A helical minibinder for the Clp protease proteolytic subunit

The target is the proteolytic subunit of an ATP-dependent Clp protease from Alphaproteobacteria. Its binding site combines helices, strands and loops, with aromatic and aliphatic side chains lying among charged ones.

Target sequence: MIGRIKADGEDPRAKRPGALPVPHRRNVSAYTPPPVIDRWNADAAGVQAVEYGDNVITMFGPIGEDFWTGEGVTAKRVTAQLRGIGARPVEVHINSFGGDMFEGLAVYNVLREHPYDITIKVMGIAASAASIITMAGNRVEIGAGSFIMIHNCSVMAGGNRNDFLEMAAFLEPFDRAMADVYAERTGIDAKAISKMMDDETYLSGAAAVEKGFADAIMAAEKTKVDEKAKAADHTVNELRAMELQLVASGMSRTDARDRINKIKGTPGAAHEESTPGAALDTDDVRSAAPKAGDFDWSSLAGLAAVIRS

The binder has 72 residues and meets the site with two helices.

Starting sequence: MSPKTKKKLIKLLDKFEERMIKIMKQYHKDMRNASGSKDEKEIFKQFQKDREDAGYDFLDKVQDVLEKAAKQ

Folding the sequences together gives this model.
Amino acid sequence: MIGRIKADGEDPRAKRPGALPVPHRRNVSAYTPPPVIDRWNADAAGVQAVEYGDNVITMFGPIGEDFWTGEGVTAKRVTAQLRGIGARPVEVHINSFGGDMFEGLAVYNVLREHPYDITIKVMGIAASAASIITMAGNRVEIGAGSFIMIHNCSVMAGGNRNDFLEMAAFLEPFDRAMADVYAERTGIDAKAISKMMDDETYLSGAAAVEKGFADAIMAAEKTKVDEKAKAADHTVNELRAMELQLVASGMSRTDARDRINKIKGTPGAAHEESTPGAALDTDDVRSAAPKAGDFDWSSLAGLAAVIRS
Amino acid sequence: MSPKTKKKLIKLLDKFEERMIKIMKQYHKDMRNASGSKDEKEIFKQFQKDREDAGYDFLDKVQDVLEKAAKQ
């Protein structure tokens, strides 16, 4: 036994919430609400650490494989990243408004099975599917200007009243299992958690720590804006919105995607690039303030971290 | 920094975070009710403006607290 810590009292997996169910996908379409996708695309979705260690998994952007780009956070990719990192502690850096909740459940399960310490760092937002993934950590740090959002599973379905009743019954055990994971993490009663999920509750970094969703406020760190993710996410959100409208009108996902692919000669909107911020010093609060459209969120996050420290 | 000044700054930050949550909730509501990509762009621009206004207001109030503390 070479340097082995005794298993039962020191297994990092024992300190994590329990496994989540993984659905059969044959009768359910994945759904990411457009407001969740759009919320952070211009400012927050593309933040990443300036220094990237070889034991870090980044989850910036959508959870689940995006049909339009082929990109995204998937259980398959996370499994491969964990294999590449090997038998040691892992950091997971999250800045995501969510995505495919069922892929999020799979990612959560993959992470929770890692037999070494997992530290989660929320670097902007962990919303929806990303918030459940956050619960897989042994330690969760959240930025002072960052947020967690929890809500129920969502799916896209069409049909009559009986089909909707069947879908509601199908979703209920997933919502209950997620509520149990949040409750186990926080110590909050599962019924109170379910109410927060119904209300689509947002928590600031301070509130997330106070309620037990996070363990500490993350120290201010140098970050940079991922300009490629910002631009791509905006354009892809327009394609996602078109797909959702067609599906809501009764079209299959396959037919909707085929229709949109035939239309794709139409130019999309563009966004201007942001300038990456410098390292923050609180003595410079005044110099960060004055220009419309040039607001320095990195400087504000650094100030917030100092105030909370 | 004195404990009194830190307590004031924490209160300002708490209020800023509450305001940001209200802004995000309003954005979500407006996007749910949006009627096309043109409307969505306008809602997003208002969201960005509301966030920046909240950020500038917070920084201004922090600066005021720090200036008053420096004169004590």
């Amino acid at each position: 036994m070479i340097g082995r810590i005794k298993a039962d009292g020191e297994d990092p997996r024992a300190k994590r919430p329990g496994a989540l169910p993984v659905p059969h996908r044959r009768n359910v379409s994945a759904y990411t609400p457009p407001p969740v996708i759009d919320r952070w695309n211009a400012d927050a979705a593309g933040v990443q650490a300036v220094e990237y260690g070889d034991n870090v998994i980044t989850m910036f952007g959508p959870i689940g494989e995006d049909f339009w780009t082929g990109e995204g956070v998937t259980a398959k990719r996370v499994t491969a990243q964990l294999r590449g990192i090997g038998a040691r502690p892992v950091e997971v850096h999250i800045n995501s408004f969510g995505g495919d909740m069922f892929e999020g459940l799979a990612v959560y399960n993959v992470l929770r099975e890692h037999p070494y310490d997992i530290t989660i760092k929320v670097m902007g937002i962990a919303a929806s599917a990303a918030s459940i993934i956050t619960m897989a950590g042994n330690r969760v740090e959240i930025g002072a200007g960052s947020f967690i959002m929890i809500h129920n599973c969502s799916v896209m379905a069409g049909g009559n009243r009986n089909d909707f009743l069947e879908m509601a019954a199908f979703l209920e055990p997933f919502d209950r299992a997620m509520a149990d994971v949040y409750a186990e993490r926080t110590g909050i009663d599962a019924k109170a958690i379910s109410k927060m999920m119904d209300d689509e509750t947002y928590l600031s970094g301070a509130a997330a720590v106070e309620k037990g969703f996070a363990d500490a406020i993350m120290a201010a760190e140098k970050t940079k804006v991922d300009e490629k993710a910002k631009a791509a996410d905006h354009t892809v959100n327009e394609l996602r919105a078109m797909e959702l409208q067609l599906v809501a009108s009764g079209m299959s996902r396959t037919d909707a995607r085929d229709r949109i692919n035939k239309i794709k000669g139409t130019p999309g909107a563009a966004h201007e690039e942001s300038t990456p911020g410098a390292a923050l010093d609180t003595d410079d609060v005044r110099s960060a303030a004055p220009k419309a459209g040039d607001f320095d969120w990195s400087s504000l996050a650094g100030l917030a971290a100092v105030i909370r420290s | 920094m004195s404990p009194k000044t830190k307590k004031k700054l924490i209160k300002l930050l708490d209020k800023f975070e509450e305001r940001m949550i209200k802004i995000m909730k309003q954005y979500h509501k407006d996007m749910r009710n949006a009627s096309g990509s043109k409307d969505e762009k306008e809602i997003f621009k208002q969201f960005q403006k509301d966030r920046e206004d909240a950020g500038y207001d917070f920084l201004d109030k922090v600066q005021d607290v720090l200036e008053k503390a420096a004169k004590q």

All structures and binding effects here are computed rather than measured, and may be mistaken. Each candidate is made from the best design so far, called the reference, and compared with it.

1. Modeling suggests that, with K41E in helix 2, the binder gains affinity. The original lysine only grazes target His234 and Glu238, whereas glutamate forms a salt bridge with target Arg39. The charge reversal probably helps by giving a loosely engaged position a complementary partner. The mutation is carried forward.

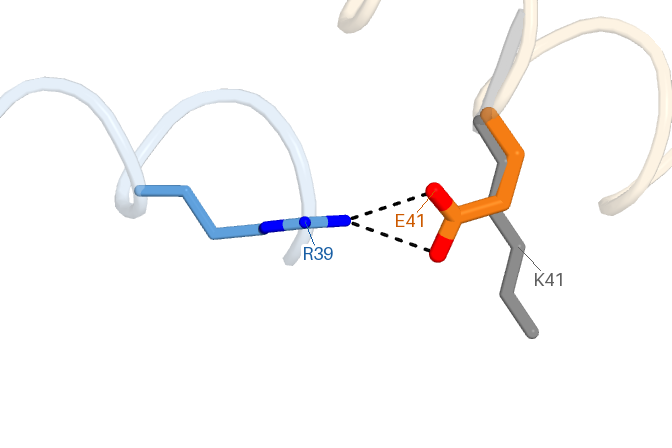
K41E is shown beside target Arg39, with the old side chain overlaid in gray, the new one in orange and the target residue in blue. Each close-up shows one of several predicted models, with close polar atoms joined by dashes; a bond that most other predictions lack is treated as absent in the text.

2. With Y27F in helix 1, predicted binding improves. Tyrosine hydrogen-bonds to the backbone of target Val36 and Ile37; phenylalanine gives up that bonding but still rests against Ile37. A hydroxyl must shed water to enter an interface, and here its bonds may not repay the cost. This candidate becomes the reference.

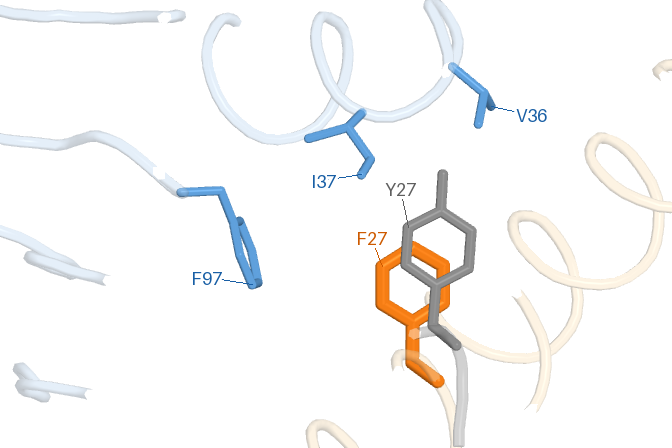
Y27F is shown with target Val36, Ile37 and Phe97.

3. The K25A candidate, altered in helix 1, parallels the reference in computed binding. Alanine touches target Tyr202 as lysine does, suggesting that the long chain and its charge add little. The reference keeps Lys25.

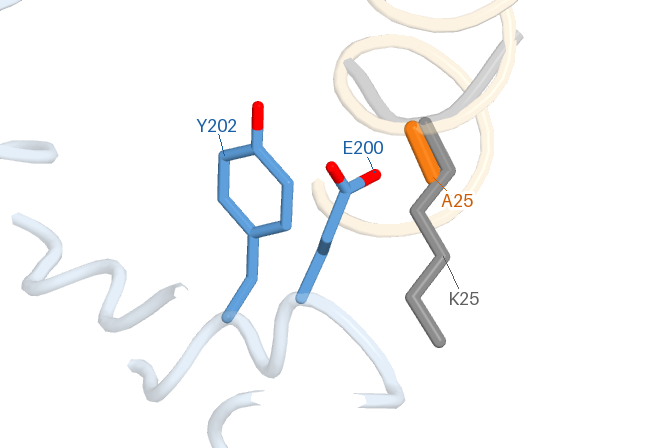
K25A is shown with target Glu200 and Tyr202.

4. If F47I is made in helix 2, binding is expected to be essentially untouched. Isoleucine, like phenylalanine, lies against target Trp40, and new contacts appear elsewhere, including a salt bridge from binder Asp60 to target Arg286. An aromatic ring seems dispensable in this setting, but the mutation is not adopted.

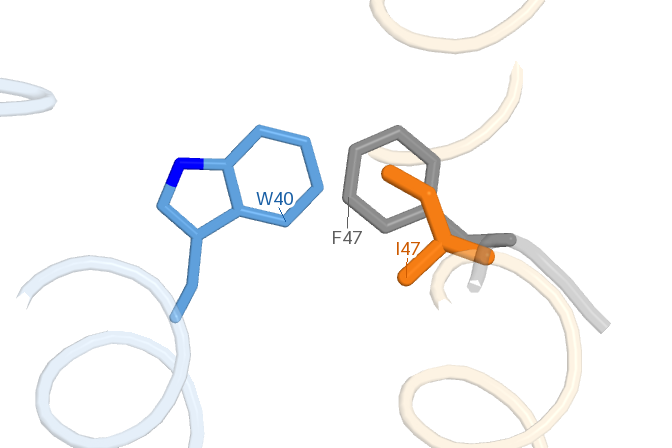
F47I is shown with target Trp40.

5. With D14P in helix 1, modeled binding goes down sharply. Aspartate pairs with target Arg308, while proline makes no lasting contact. Proline also lacks the backbone hydrogen that a helix uses, so both the lost salt bridge and helical strain may contribute. Asp14 stays in the binder.

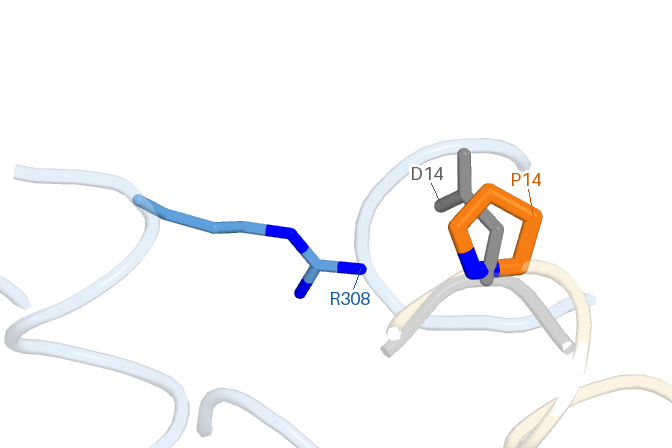
D14P is shown with target Arg308.

6. The I21K candidate, changed in helix 1, is predicted to bind far less avidly than the reference. Isoleucine sits against target Phe147 and Tyr202, which lysine scarcely engages. A charged side chain appears ill suited to this aromatic patch, despite contacts gained by binder Met24 and His28. The candidate is set aside.

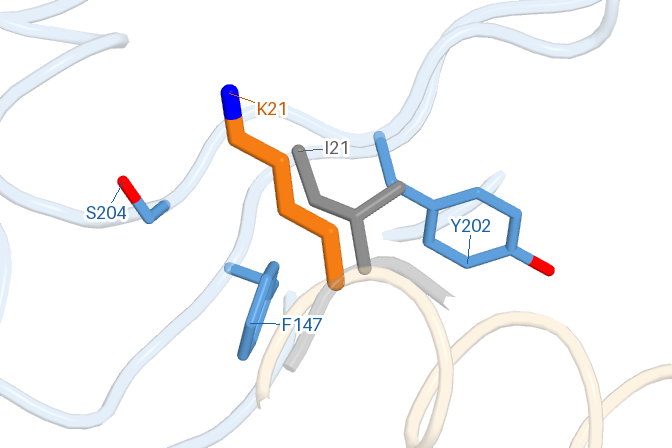
I21K is shown with target Phe147, Tyr202 and Ser204.

7. Modeling indicates that the binder gains affinity upon H28Q in helix 1. Histidine and glutamine both hydrogen-bond to target Glu200, so that contact alone does not explain the gain. The flexible amide may fit more easily; elsewhere, binder Glu17 gains a hydrogen bond to target Ser204, and binder Leu59 meets target Asn237. The mutation joins the reference.

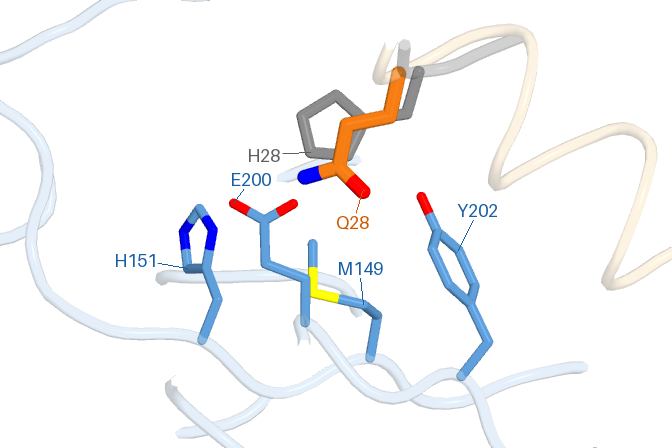
H28Q is shown with target Met149, His151, Glu200 and Tyr202.

8. With E52V in helix 2, predicted binding suffers. Valine keeps glutamate's contact with target Phe295 but exchanges target Ala292 for Val225. On the other helix, binder Gln28 and Arg32 lose their polar links to target Glu200, and binder Ile21 leaves target Phe147. The branched residue may shift how the whole binder sits, and it is not kept.

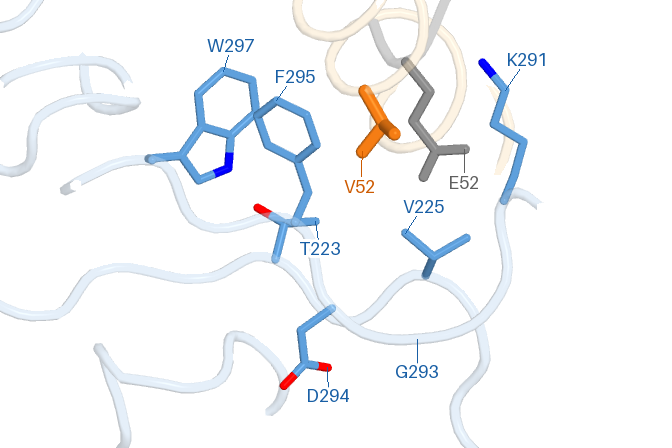
E52V is shown with nearby target residues, including Val225, Gly293 and Phe295.

9. In computed binding, the F27W candidate falls far short of the reference. Phenylalanine at this helix 1 position touches target Ile37 and Phe97, but tryptophan retains only Phe97. Binder Leu59 and Leu66 also lose contacts, suggesting that the larger ring disturbs the fit. The binder keeps Phe27.

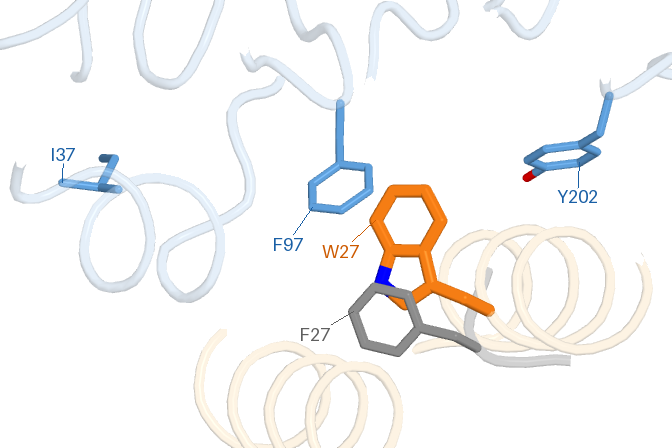
F27W is shown with target Ile37, Phe97 and Tyr202.

10. If F27R is made, binding is expected to be compromised. Arginine merely brushes target Ile37 and Phe97, where phenylalanine nestles. Taken with tyrosine and tryptophan, this suggests a preference for a wholly nonpolar ring of moderate size. The reference stands.

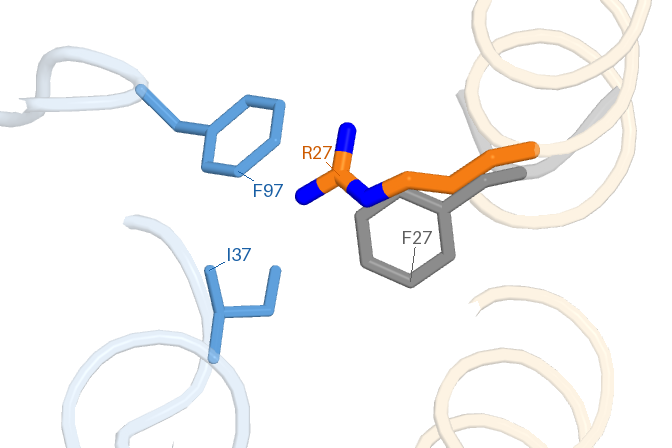
F27R is shown with target Ile37 and Phe97.

11. With A70E, near the end of helix 2, modeled binding stays put. Alanine has no steady partner, while glutamate forms a salt bridge with target Arg253. That peripheral pairing may be worth little in water, or may be offset as binder Gln28 loses its bond to target Glu200 and binder Leu59 leaves target Asn237. The mutation is not retained.

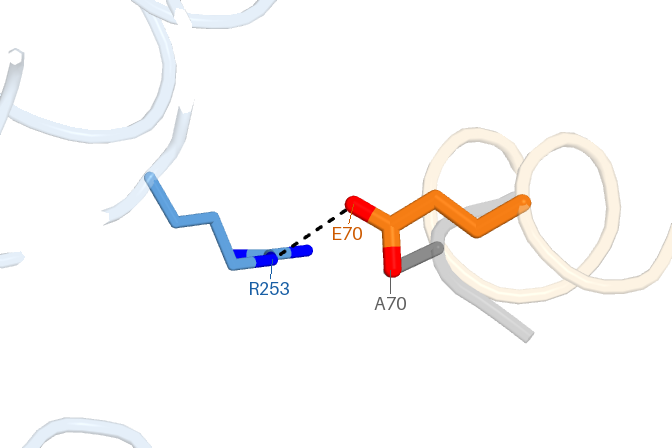
A70E is shown with target Arg253.

12. The F58Y candidate, altered in helix 2, is predicted to bind much less avidly than the reference. Tyrosine preserves phenylalanine's contact with target Leu300 and adds target Leu303. Placing a hydroxyl among leucines is plausibly costly, and binder Glu17 and Gln28 also lose hydrogen bonds to the target. Phe58 remains in the binder.

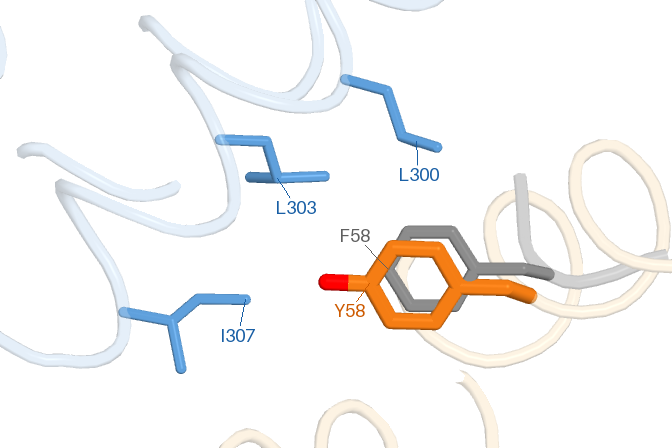
F58Y is shown with target Leu300, Leu303 and Ile307.

13. Modeling suggests that, upon F47L in helix 2, the binder loses much of its affinity. In the current reference, phenylalanine touches target Trp40 and Phe97; leucine reaches only Trp40. Yet isoleucine, also touching only Trp40, is tolerated in an earlier reference. Side-chain shape or the intervening H28Q may matter, but the contacts leave the size of the loss unexplained. The reference is unchanged.

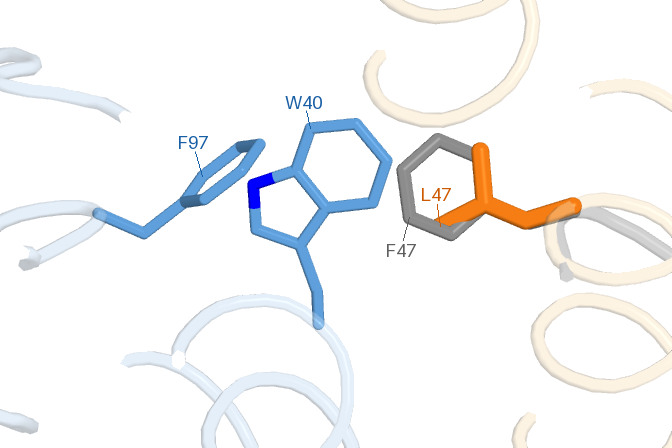
F47L is shown with target Trp40 and Phe97.

14. With I21M in helix 1, predicted binding suffers. Methionine maintains isoleucine's contacts with target Phe147 and Tyr202 and adds target Leu203. Binder Asp64 and Glu67 gain salt bridges to target Arg286, while binder Gln28 and Leu66 lose contacts. Considering lysine too, this patch seems to prefer a compact hydrophobic group to a long, flexible chain. The binder keeps Ile21.

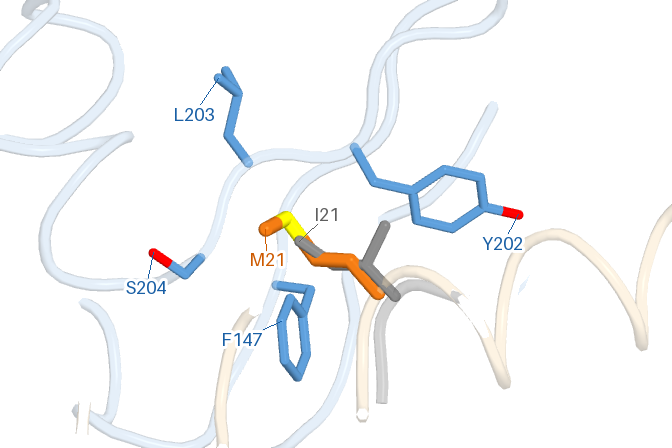
I21M is shown with target Phe147, Tyr202, Leu203 and Ser204.

15. The R51W candidate, changed in helix 2, greatly underperforms the reference in computed binding. Both side chains lie against target Trp40 and Trp297, and tryptophan also touches target Ala44 and hydrogen-bonds to its backbone. Arginine may supply a cation–π attraction that a neutral ring cannot, or the added bulk may unsettle binder Gln28 and Leu66, which lose contacts. The candidate is set aside.

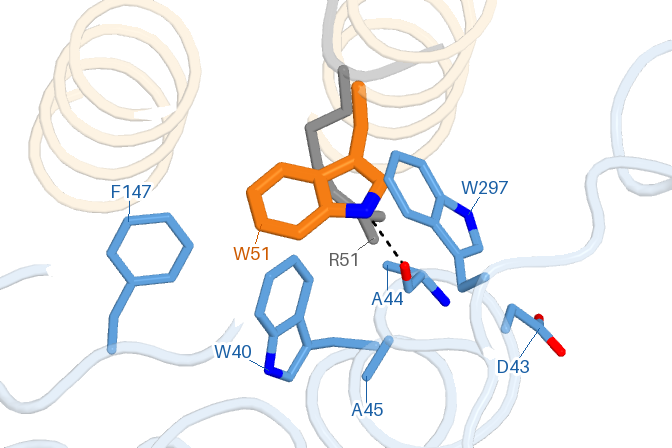
R51W is shown with nearby target residues, including Trp40, Asp43, Ala44 and Trp297.

The best design overall is Y27F+H28Q+K41E. It is predicted to bind far better than the starting design, and its interface is modeled with confidence.

Final sequence: MSPKTKKKLIKLLDKFEERMIKIMKQFQKDMRNASGSKDEEEIFKQFQKDREDAGYDFLDKVQDVLEKAAKQ

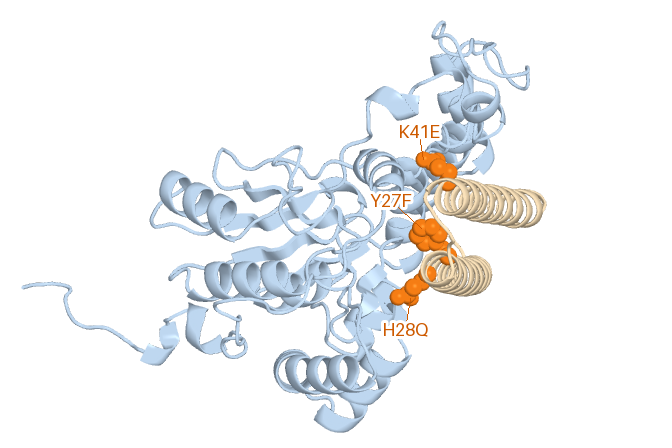
The final complex is shown with the target in pale blue, the binder in pale orange and the side chains of Y27F+H28Q+K41E as orange spheres.

The predictions favor a binder with closely fitted nonpolar side chains: Ile21 against target Phe147 and Tyr202, Phe27 against target Ile37 and Phe97, and Phe58 against target Leu300. At binder position 47, beside target Trp40, they support phenylalanine, with isoleucine tolerated where tried. Among polar binder residues, they favor Asp14 opposite target Arg308, Gln28 at target Glu200, Glu41 at target Arg39, Arg51 against target Trp40 and Trp297, and Glu52 beside target Phe295. Binder positions 25 and 70 appear more forgiving.

The predictions disfavor proline at binder position 14, long flexible chains at 21, extra bulk or polarity at 27, leucine at 47, tryptophan at 51, valine at 52 and a hydroxyl at 58. On this surface, matching shape and chemistry appears to matter more than adding contacts.